A binder for this site on a Bacillaceae uroporphyrinogen decarboxylase family protein faces a mixed chemical problem. The helical surface sets aromatic rings beside lysines and acidic residues, so nonpolar groups must be covered without leaving charges buried and unpaired.

The target sequence: DIPYVLETIKLLTTEQLSVPLIGFSGAPFTIASYMIEGGPSKNYNKTKAFMYTEPKAWFALMDKLGDMVIMYVKSQIKAGAKAIQIFDSWVGALNVEDYRTFIKPVMSRIFNSLR

The starting nanobody: QVQLQESGGGLVQAGGSLRLSCAASGITFSRKSLAWYRQTPGKQRERIAIIFNPEFRHYVDSVKGRFTISRDDAKNTMYLQMNSLIPEDTAVYYCNLIEFYGGGYEEFWGRGTQVTVSS

Here is the predicted structure of the unmutated complex.
């Protein structure tokens, strides 16, 4: 649950913290692929099929996940996180052209929103 | 046996137009994603236009507004209309088809057609 992570950050930053706290989030591709595949996947075939056969639905999903990631990361920063690590699993799954087409727009929006 | 064959390439002056075609045998284009790639010497092959099923299109910035991808599924043929050509468009152009099925996907390529744009 997301609330547990936020409460943990608050507890650590409020009571006694001698090192910087690092938050984390999955990138939209990583979250979407887990949802579509139903868990971890080695080949991402269902995710790729979704991108190619339902691109409008894919971009709508990316928009929603992008908003969620932005909100989640900002909440962790507000709760005291000093740095955020975003886990993105696209490198083993997508070629560069598909990344540029399907992923880069939402990632650019996320990073621009967090500046 | 799946075969993709490009045609329509050639020499054209800058500012001119060409229309590339890609015909298939052994597979139908209906309900499949189709793309055009190009490759210049010393560079990696890049995808410049793609048409997803049913009719969603995407272009790279360098060709947007000048190139149009289209398909005629009844003729099992894909097209690339190239207008306002510039010397930087000189490349070998490749037809690409991707088919998705339950356990995976397959990718098919044509042999390529040369486009040369002179100034």

Residues are numbered sequentially along each chain, not by an antibody convention. Every structure and every effect on binding here comes from computation, not experiment. Each mutant is made from and compared with the reference, the best design so far, initially the starting nanobody.

Would you expect mutating phenylalanine 52 to isoleucine to help this binder engage the target?

Result: No, it should hinder engagement, by prediction. In CDR2, the binder's Phe52 lies against target Tyr52, Pro55 and Phe102. The mutant has no reliable pose, perhaps because a branched chain cannot replace a flat ring among these rings.

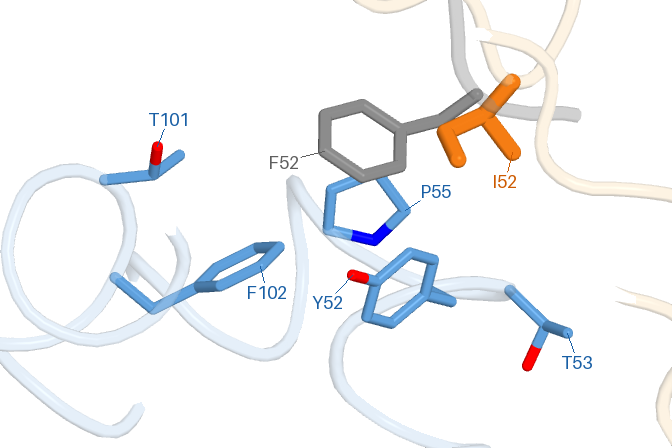
Phenylalanine 52 to isoleucine, overlaid on the earlier pose near target Tyr52, Pro55 and Phe102, with the old side chain gray, the new orange and target residues blue. Here and below, any dashes link polar atoms that lie close in one sampled model; the text follows the consensus of the predictions, so the two can differ.

Would mutating isoleucine 98 to tryptophan disrupt binding?

Result: Yes, binding is predicted to suffer. The binder's Ile98, in CDR3, rests on target Tyr52. With tryptophan the complex cannot be placed confidently; the rigid indole may be too bulky.

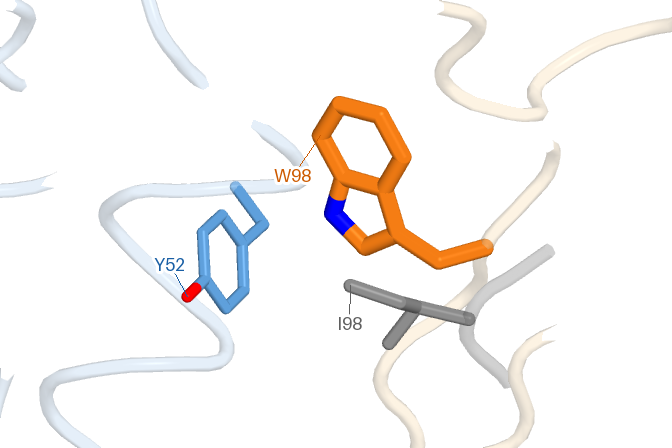
Isoleucine 98 to tryptophan, beside target Tyr52.

True or false: the isoleucine 98 to arginine mutant would outperform the reference.

Result: False, they are predicted to tie. Arginine replaces packing on target Tyr52 with a hydrogen bond to it, and the backbone of framework Arg47 gains a bond to target Glu97. A flexible chain apparently fits here, but the reference keeps isoleucine.

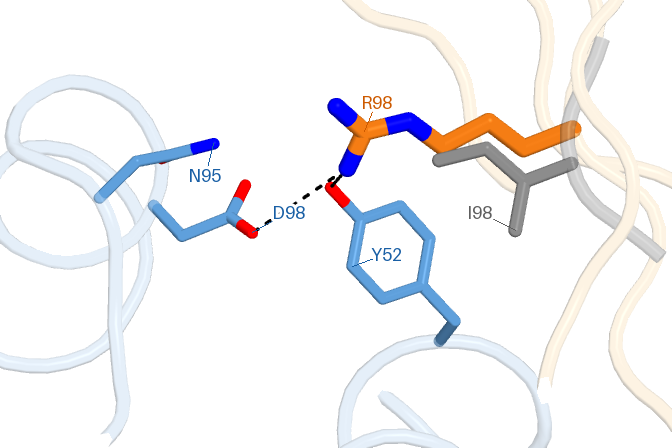
Isoleucine 98 to arginine, with target Tyr52, Asn95 and Asp98.

Is a mutant combining phenylalanine 56 to aspartate with glycine 104 to proline going to bind worse?

Result: Yes, worse in the model, with no dependable pose. The binder's Phe56, in CDR2, covers target Pro55, Lys56 and Phe59, while its Gly104, in CDR3, grazes target Asn45. Aspartate removes nonpolar surface and proline restricts the backbone, so either could be responsible.

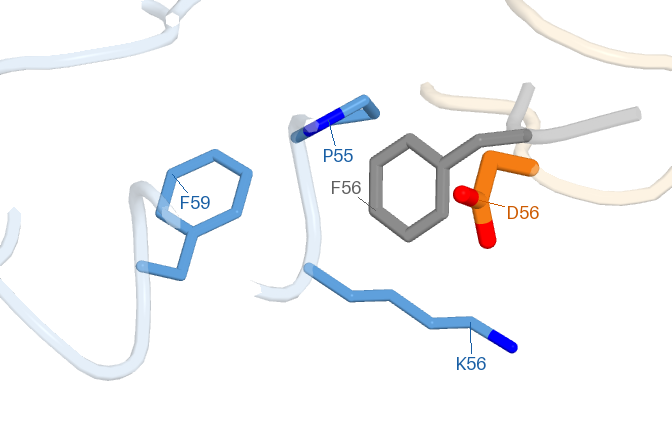
Phenylalanine 56 to aspartate, with target Pro55, Lys56 and Phe59.

Evaluate the effect on affinity of mutating phenylalanine 100 to serine.

Result: Predicted affinity decreases. The binder's Phe100, in CDR3, contacts target Lys48, Ala49 and Tyr52. Serine yields no trustworthy pose and is probably too small and polar to cover this patch.

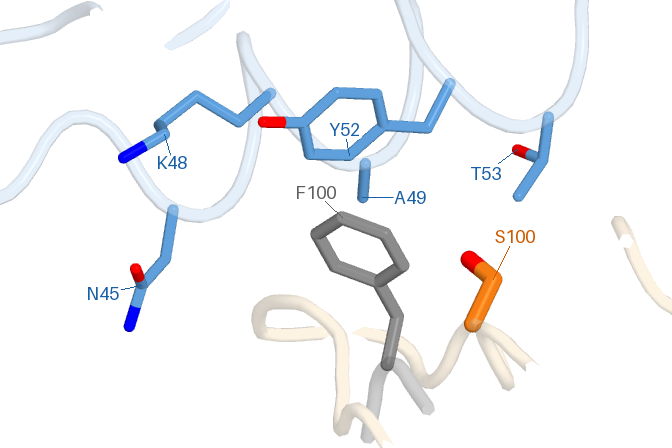
Phenylalanine 100 to serine, near target Lys48, Ala49 and Tyr52.

A colleague thinks the histidine 58 to arginine mutant binds more poorly than the reference. Do you agree?

Result: No, it is predicted to bind more strongly. This CDR2 residue moves from target Thr101 to target Phe59, and the backbone of binder Arg47 gains a hydrogen bond to target Glu97. Arginine's reach and flat, charged tip plausibly suit an aromatic neighbor. This mutant becomes the reference.

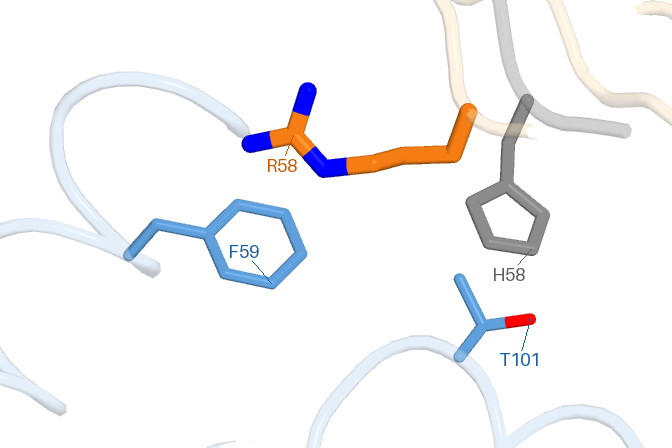
Histidine 58 to arginine, with target Phe59 and Thr101.

Would you expect mutating phenylalanine 52 to serine to help engagement?

Result: No, it is expected to hinder engagement greatly, and no convincing pose emerges. Serine presumably leaves a gap where the ring meets target Tyr52, Pro55 and Phe102.

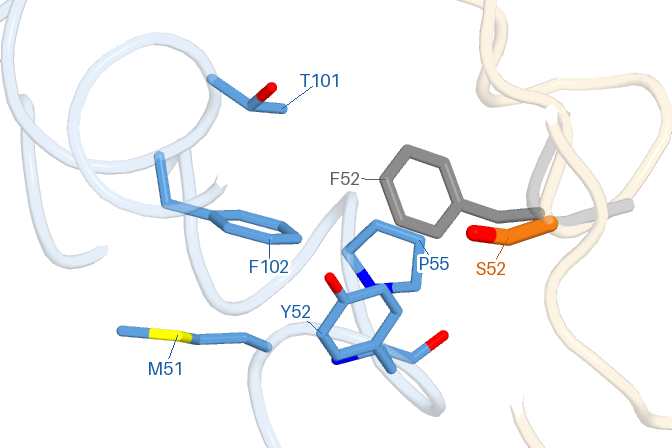
Phenylalanine 52 to serine, overlaid on the earlier pose near target Tyr52, Pro55 and Phe102.

Would mutating phenylalanine 100 to valine disrupt binding?

Result: No, it enhances modelled binding. Valine keeps target Ala49 and Tyr52 and exchanges Lys48 for Thr53. The binder's Tyr105 now packs against target Tyr52 and hydrogen-bonds to target Asp98, although binder Arg47 loses its bond to the target's Glu97 backbone. Unlike serine, valine stays nonpolar, and its compactness may let CDR3 settle better. It is carried forward.

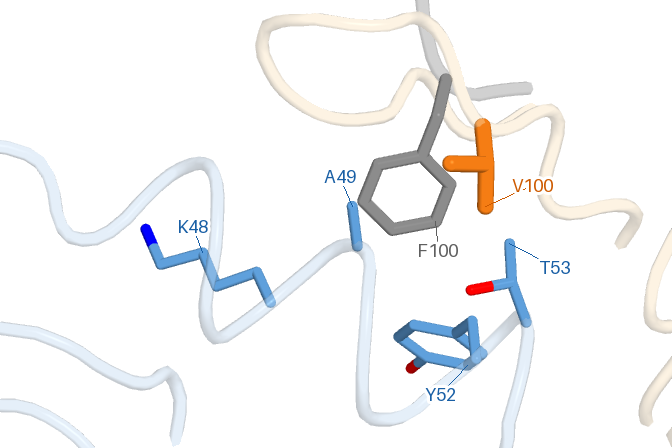
Phenylalanine 100 to valine, with target Lys48, Ala49, Tyr52 and Thr53.

True or false: the glutamate 107 to aspartate mutant would outperform the reference.

Result: False, the prediction is a tie. The binder's Glu107, in CDR3, only brushes target Asn95, and the shorter aspartate makes no lasting contact. There seems little to lose, and glutamate stays.

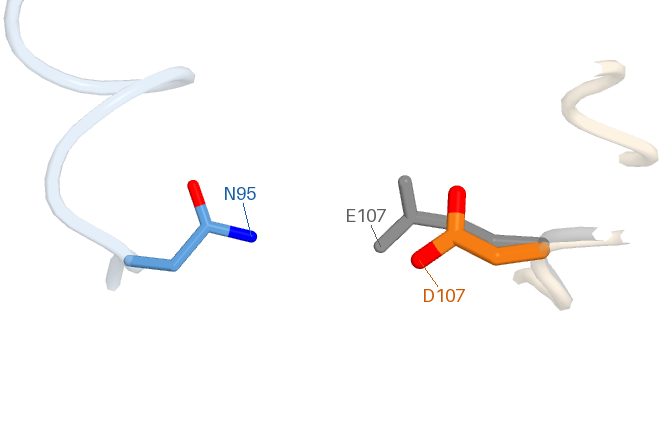
Glutamate 107 to aspartate, near target Asn95.

Is the tyrosine 105 to lysine mutant going to bind worse?

Result: No, about equally in the model. In CDR3, lysine retains packing on target Tyr52 and turns the hydrogen bond with target Asp98 into a salt bridge. Contact with target Lys48 disappears, as does that between binder Val100 and target Thr53. Gains and losses may cancel; the reference is unchanged.

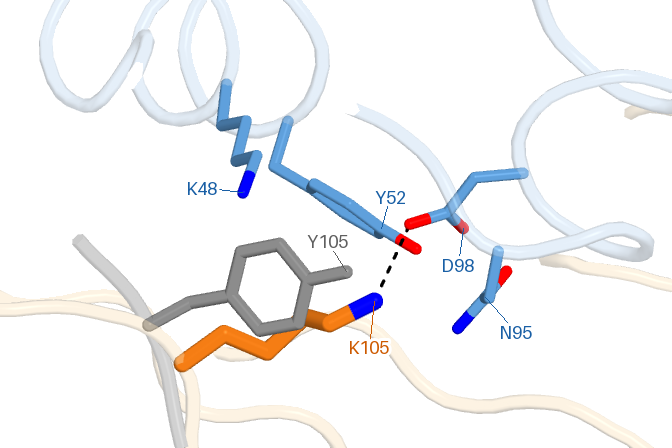
Tyrosine 105 to lysine, with target Lys48, Tyr52 and Asp98.

Evaluate the effect on affinity of mutating glycine 103 to glutamate.

Result: Computed affinity increases. The binder's Gly103, in CDR3, offers a backbone hydrogen bond to target Asn45; glutamate instead lies against target Asn45 and Lys46. Added surface and a negative charge near lysine may both help, though no salt bridge appears. This is the new reference.

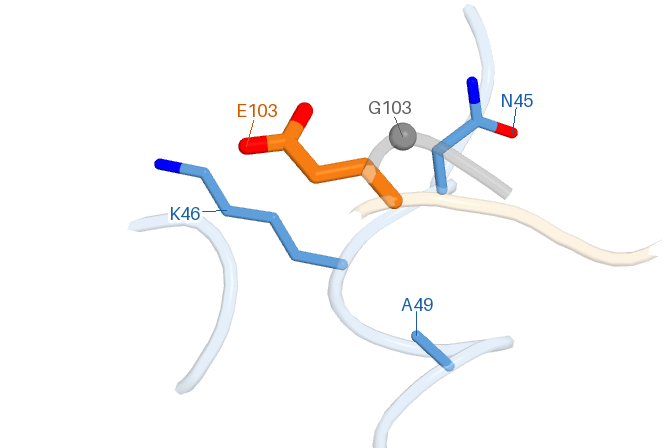
Glycine 103 to glutamate, with target Asn45, Lys46 and Ala49.

Is a colleague justified in thinking the serine 33 to alanine mutant binds more poorly?

Result: No, predicted binding is comparable. Either residue at this CDR1 position touches target Tyr52, suggesting that the hydroxyl contributes little. The reference retains serine.

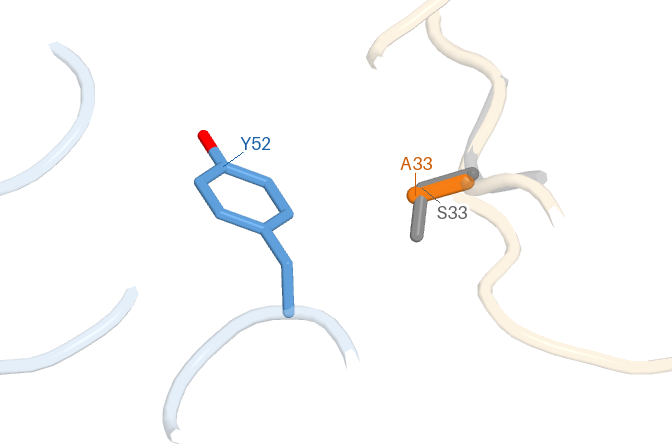
Serine 33 to alanine, beside target Tyr52.

Would you expect mutating glycine 102 to aspartate and tyrosine 105 to aspartate together to help engagement?

Result: No, the pair is predicted to hinder it. The binder's Asp102 makes a backbone hydrogen bond to target Asn45, where glycine only skimmed target Ala49. Its Asp105, however, gives up tyrosine's packing on target Lys48 and Tyr52 and hydrogen bonds to target Asn95 and Asp98. Binder Tyr37 and Val100 also lose contacts, while Arg47 regains one. Repulsion from target Asp98 is plausible, but neither mutation is tested alone.

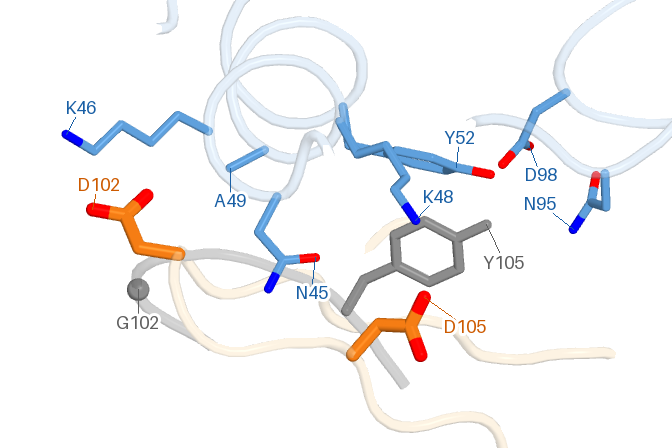
Tyrosine 105 to aspartate and glycine 102 to aspartate, near target Asn45, Lys48, Tyr52 and Asp98.

Would mutating phenylalanine 52 to tyrosine disrupt binding?

Result: Yes, predicted binding is severely disrupted, with no reliable pose. Only a hydroxyl is added, so the space among target Tyr52, Pro55 and Phe102 may lack room or a polar partner for it.

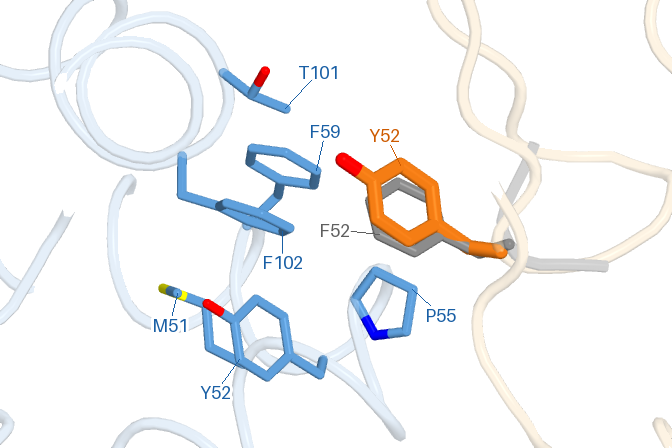
Phenylalanine 52 to tyrosine, near target Met51, Tyr52, Pro55 and Phe102.

True or false: the glutamate 107 to glutamine mutant would outperform the reference.

Result: False, a tie is expected. Glutamine has the same marginal contact with target Asn95, so charge seems unimportant here. It is not adopted.

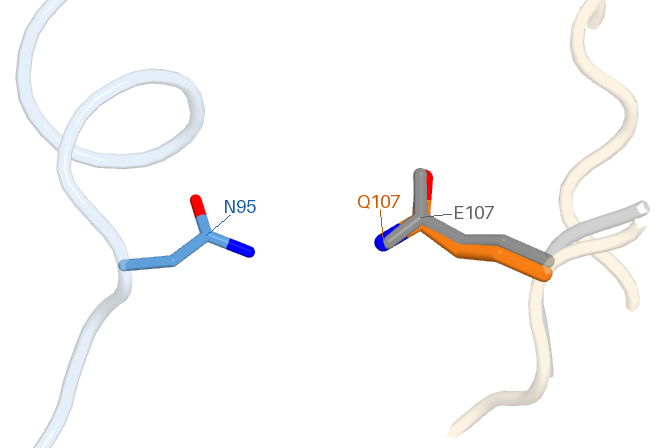
Glutamate 107 to glutamine, near target Asn95.

Is the phenylalanine 52 to methionine mutant going to bind worse?

Result: Yes, worse by prediction. Methionine still reaches target Tyr52, Pro55 and Phe102, so the contacts alone do not explain the loss. A flexible chain may fill this space less well than a ring.

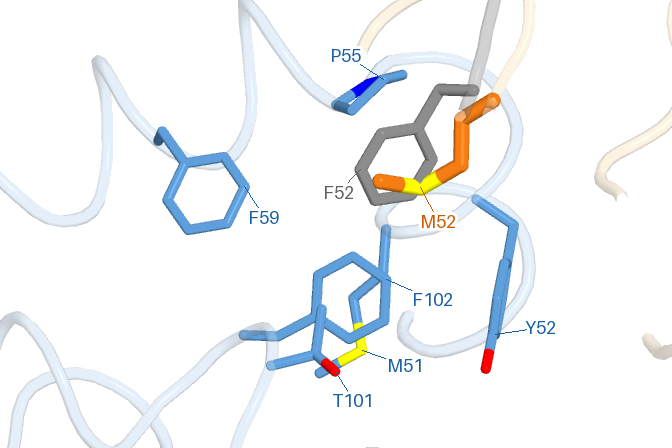
Phenylalanine 52 to methionine, with target Tyr52, Pro55 and Phe102.

Evaluate the effect on affinity of combining serine 33 to asparagine with tyrosine 105 to isoleucine.

Result: Predicted affinity increases. The binder's Asn33 hydrogen-bonds to the backbone of target Tyr52, a residue serine merely packs against. Its Ile105 preserves packing on target Lys48 and Tyr52 but drops the hydrogen bonds to target Asn95 and Asp98. Both mutations are kept, and the credit cannot be divided between them.

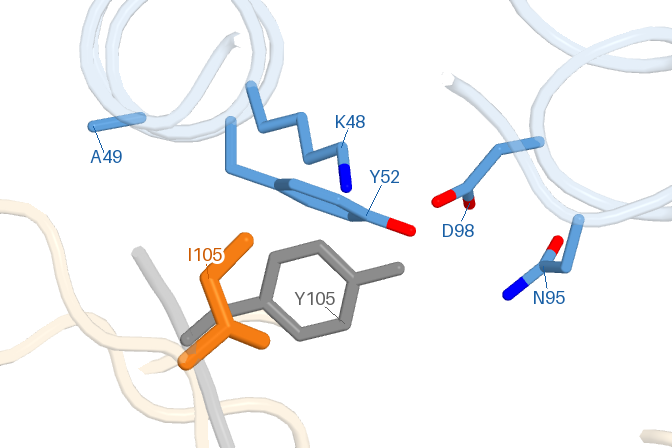
Tyrosine 105 to isoleucine, with target Lys48, Tyr52, Asn95 and Asp98.

This last mutant is the best overall, carrying Asn33, Arg58, Val100, Glu103 and Ile105. It is predicted to bind far better than the starting nanobody, with moderate confidence in the interface.

The final sequence: QVQLQESGGGLVQAGGSLRLSCAASGITFSRKNLAWYRQTPGKQRERIAIIFNPEFRRYVDSVKGRFTISRDDAKNTMYLQMNSLIPEDTAVYYCNLIEVYGEGIEEFWGRGTQVTVSS

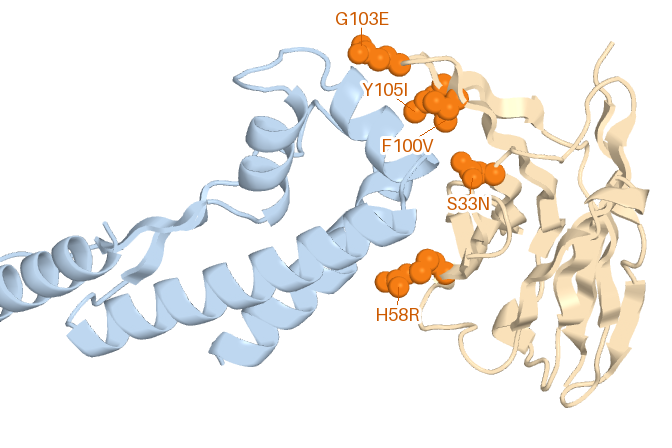
The final complex, target pale blue and binder pale orange, with side chains that differ from the start as orange spheres.

The predictions favor a binder that surrounds target Tyr52. On the binder, they favor phenylalanine at 52 over every substitute tried, compact nonpolar valine at 100, and isoleucine or arginine at 98. Arginine at 58 suits target Phe59, which binder Phe56 also covers, and glutamate at 103 suits target Asn45 and Lys46. Position 105 accepts several side chains that pack on target Tyr52, with isoleucine favored in company with Asn33. Binder Arg47, never mutated, supplies hydrogen bonds to target Tyr52, Glu97 and Thr101 and a salt bridge to target Asp98, while binder position 107 matters little.

The predictions disfavor serine at binder positions 52 and 100, even an added hydroxyl on the ring at 52, and tryptophan at 98. They also argue against replacing the aromatics at 56 or 105 with aspartate, though that evidence comes only from double mutants.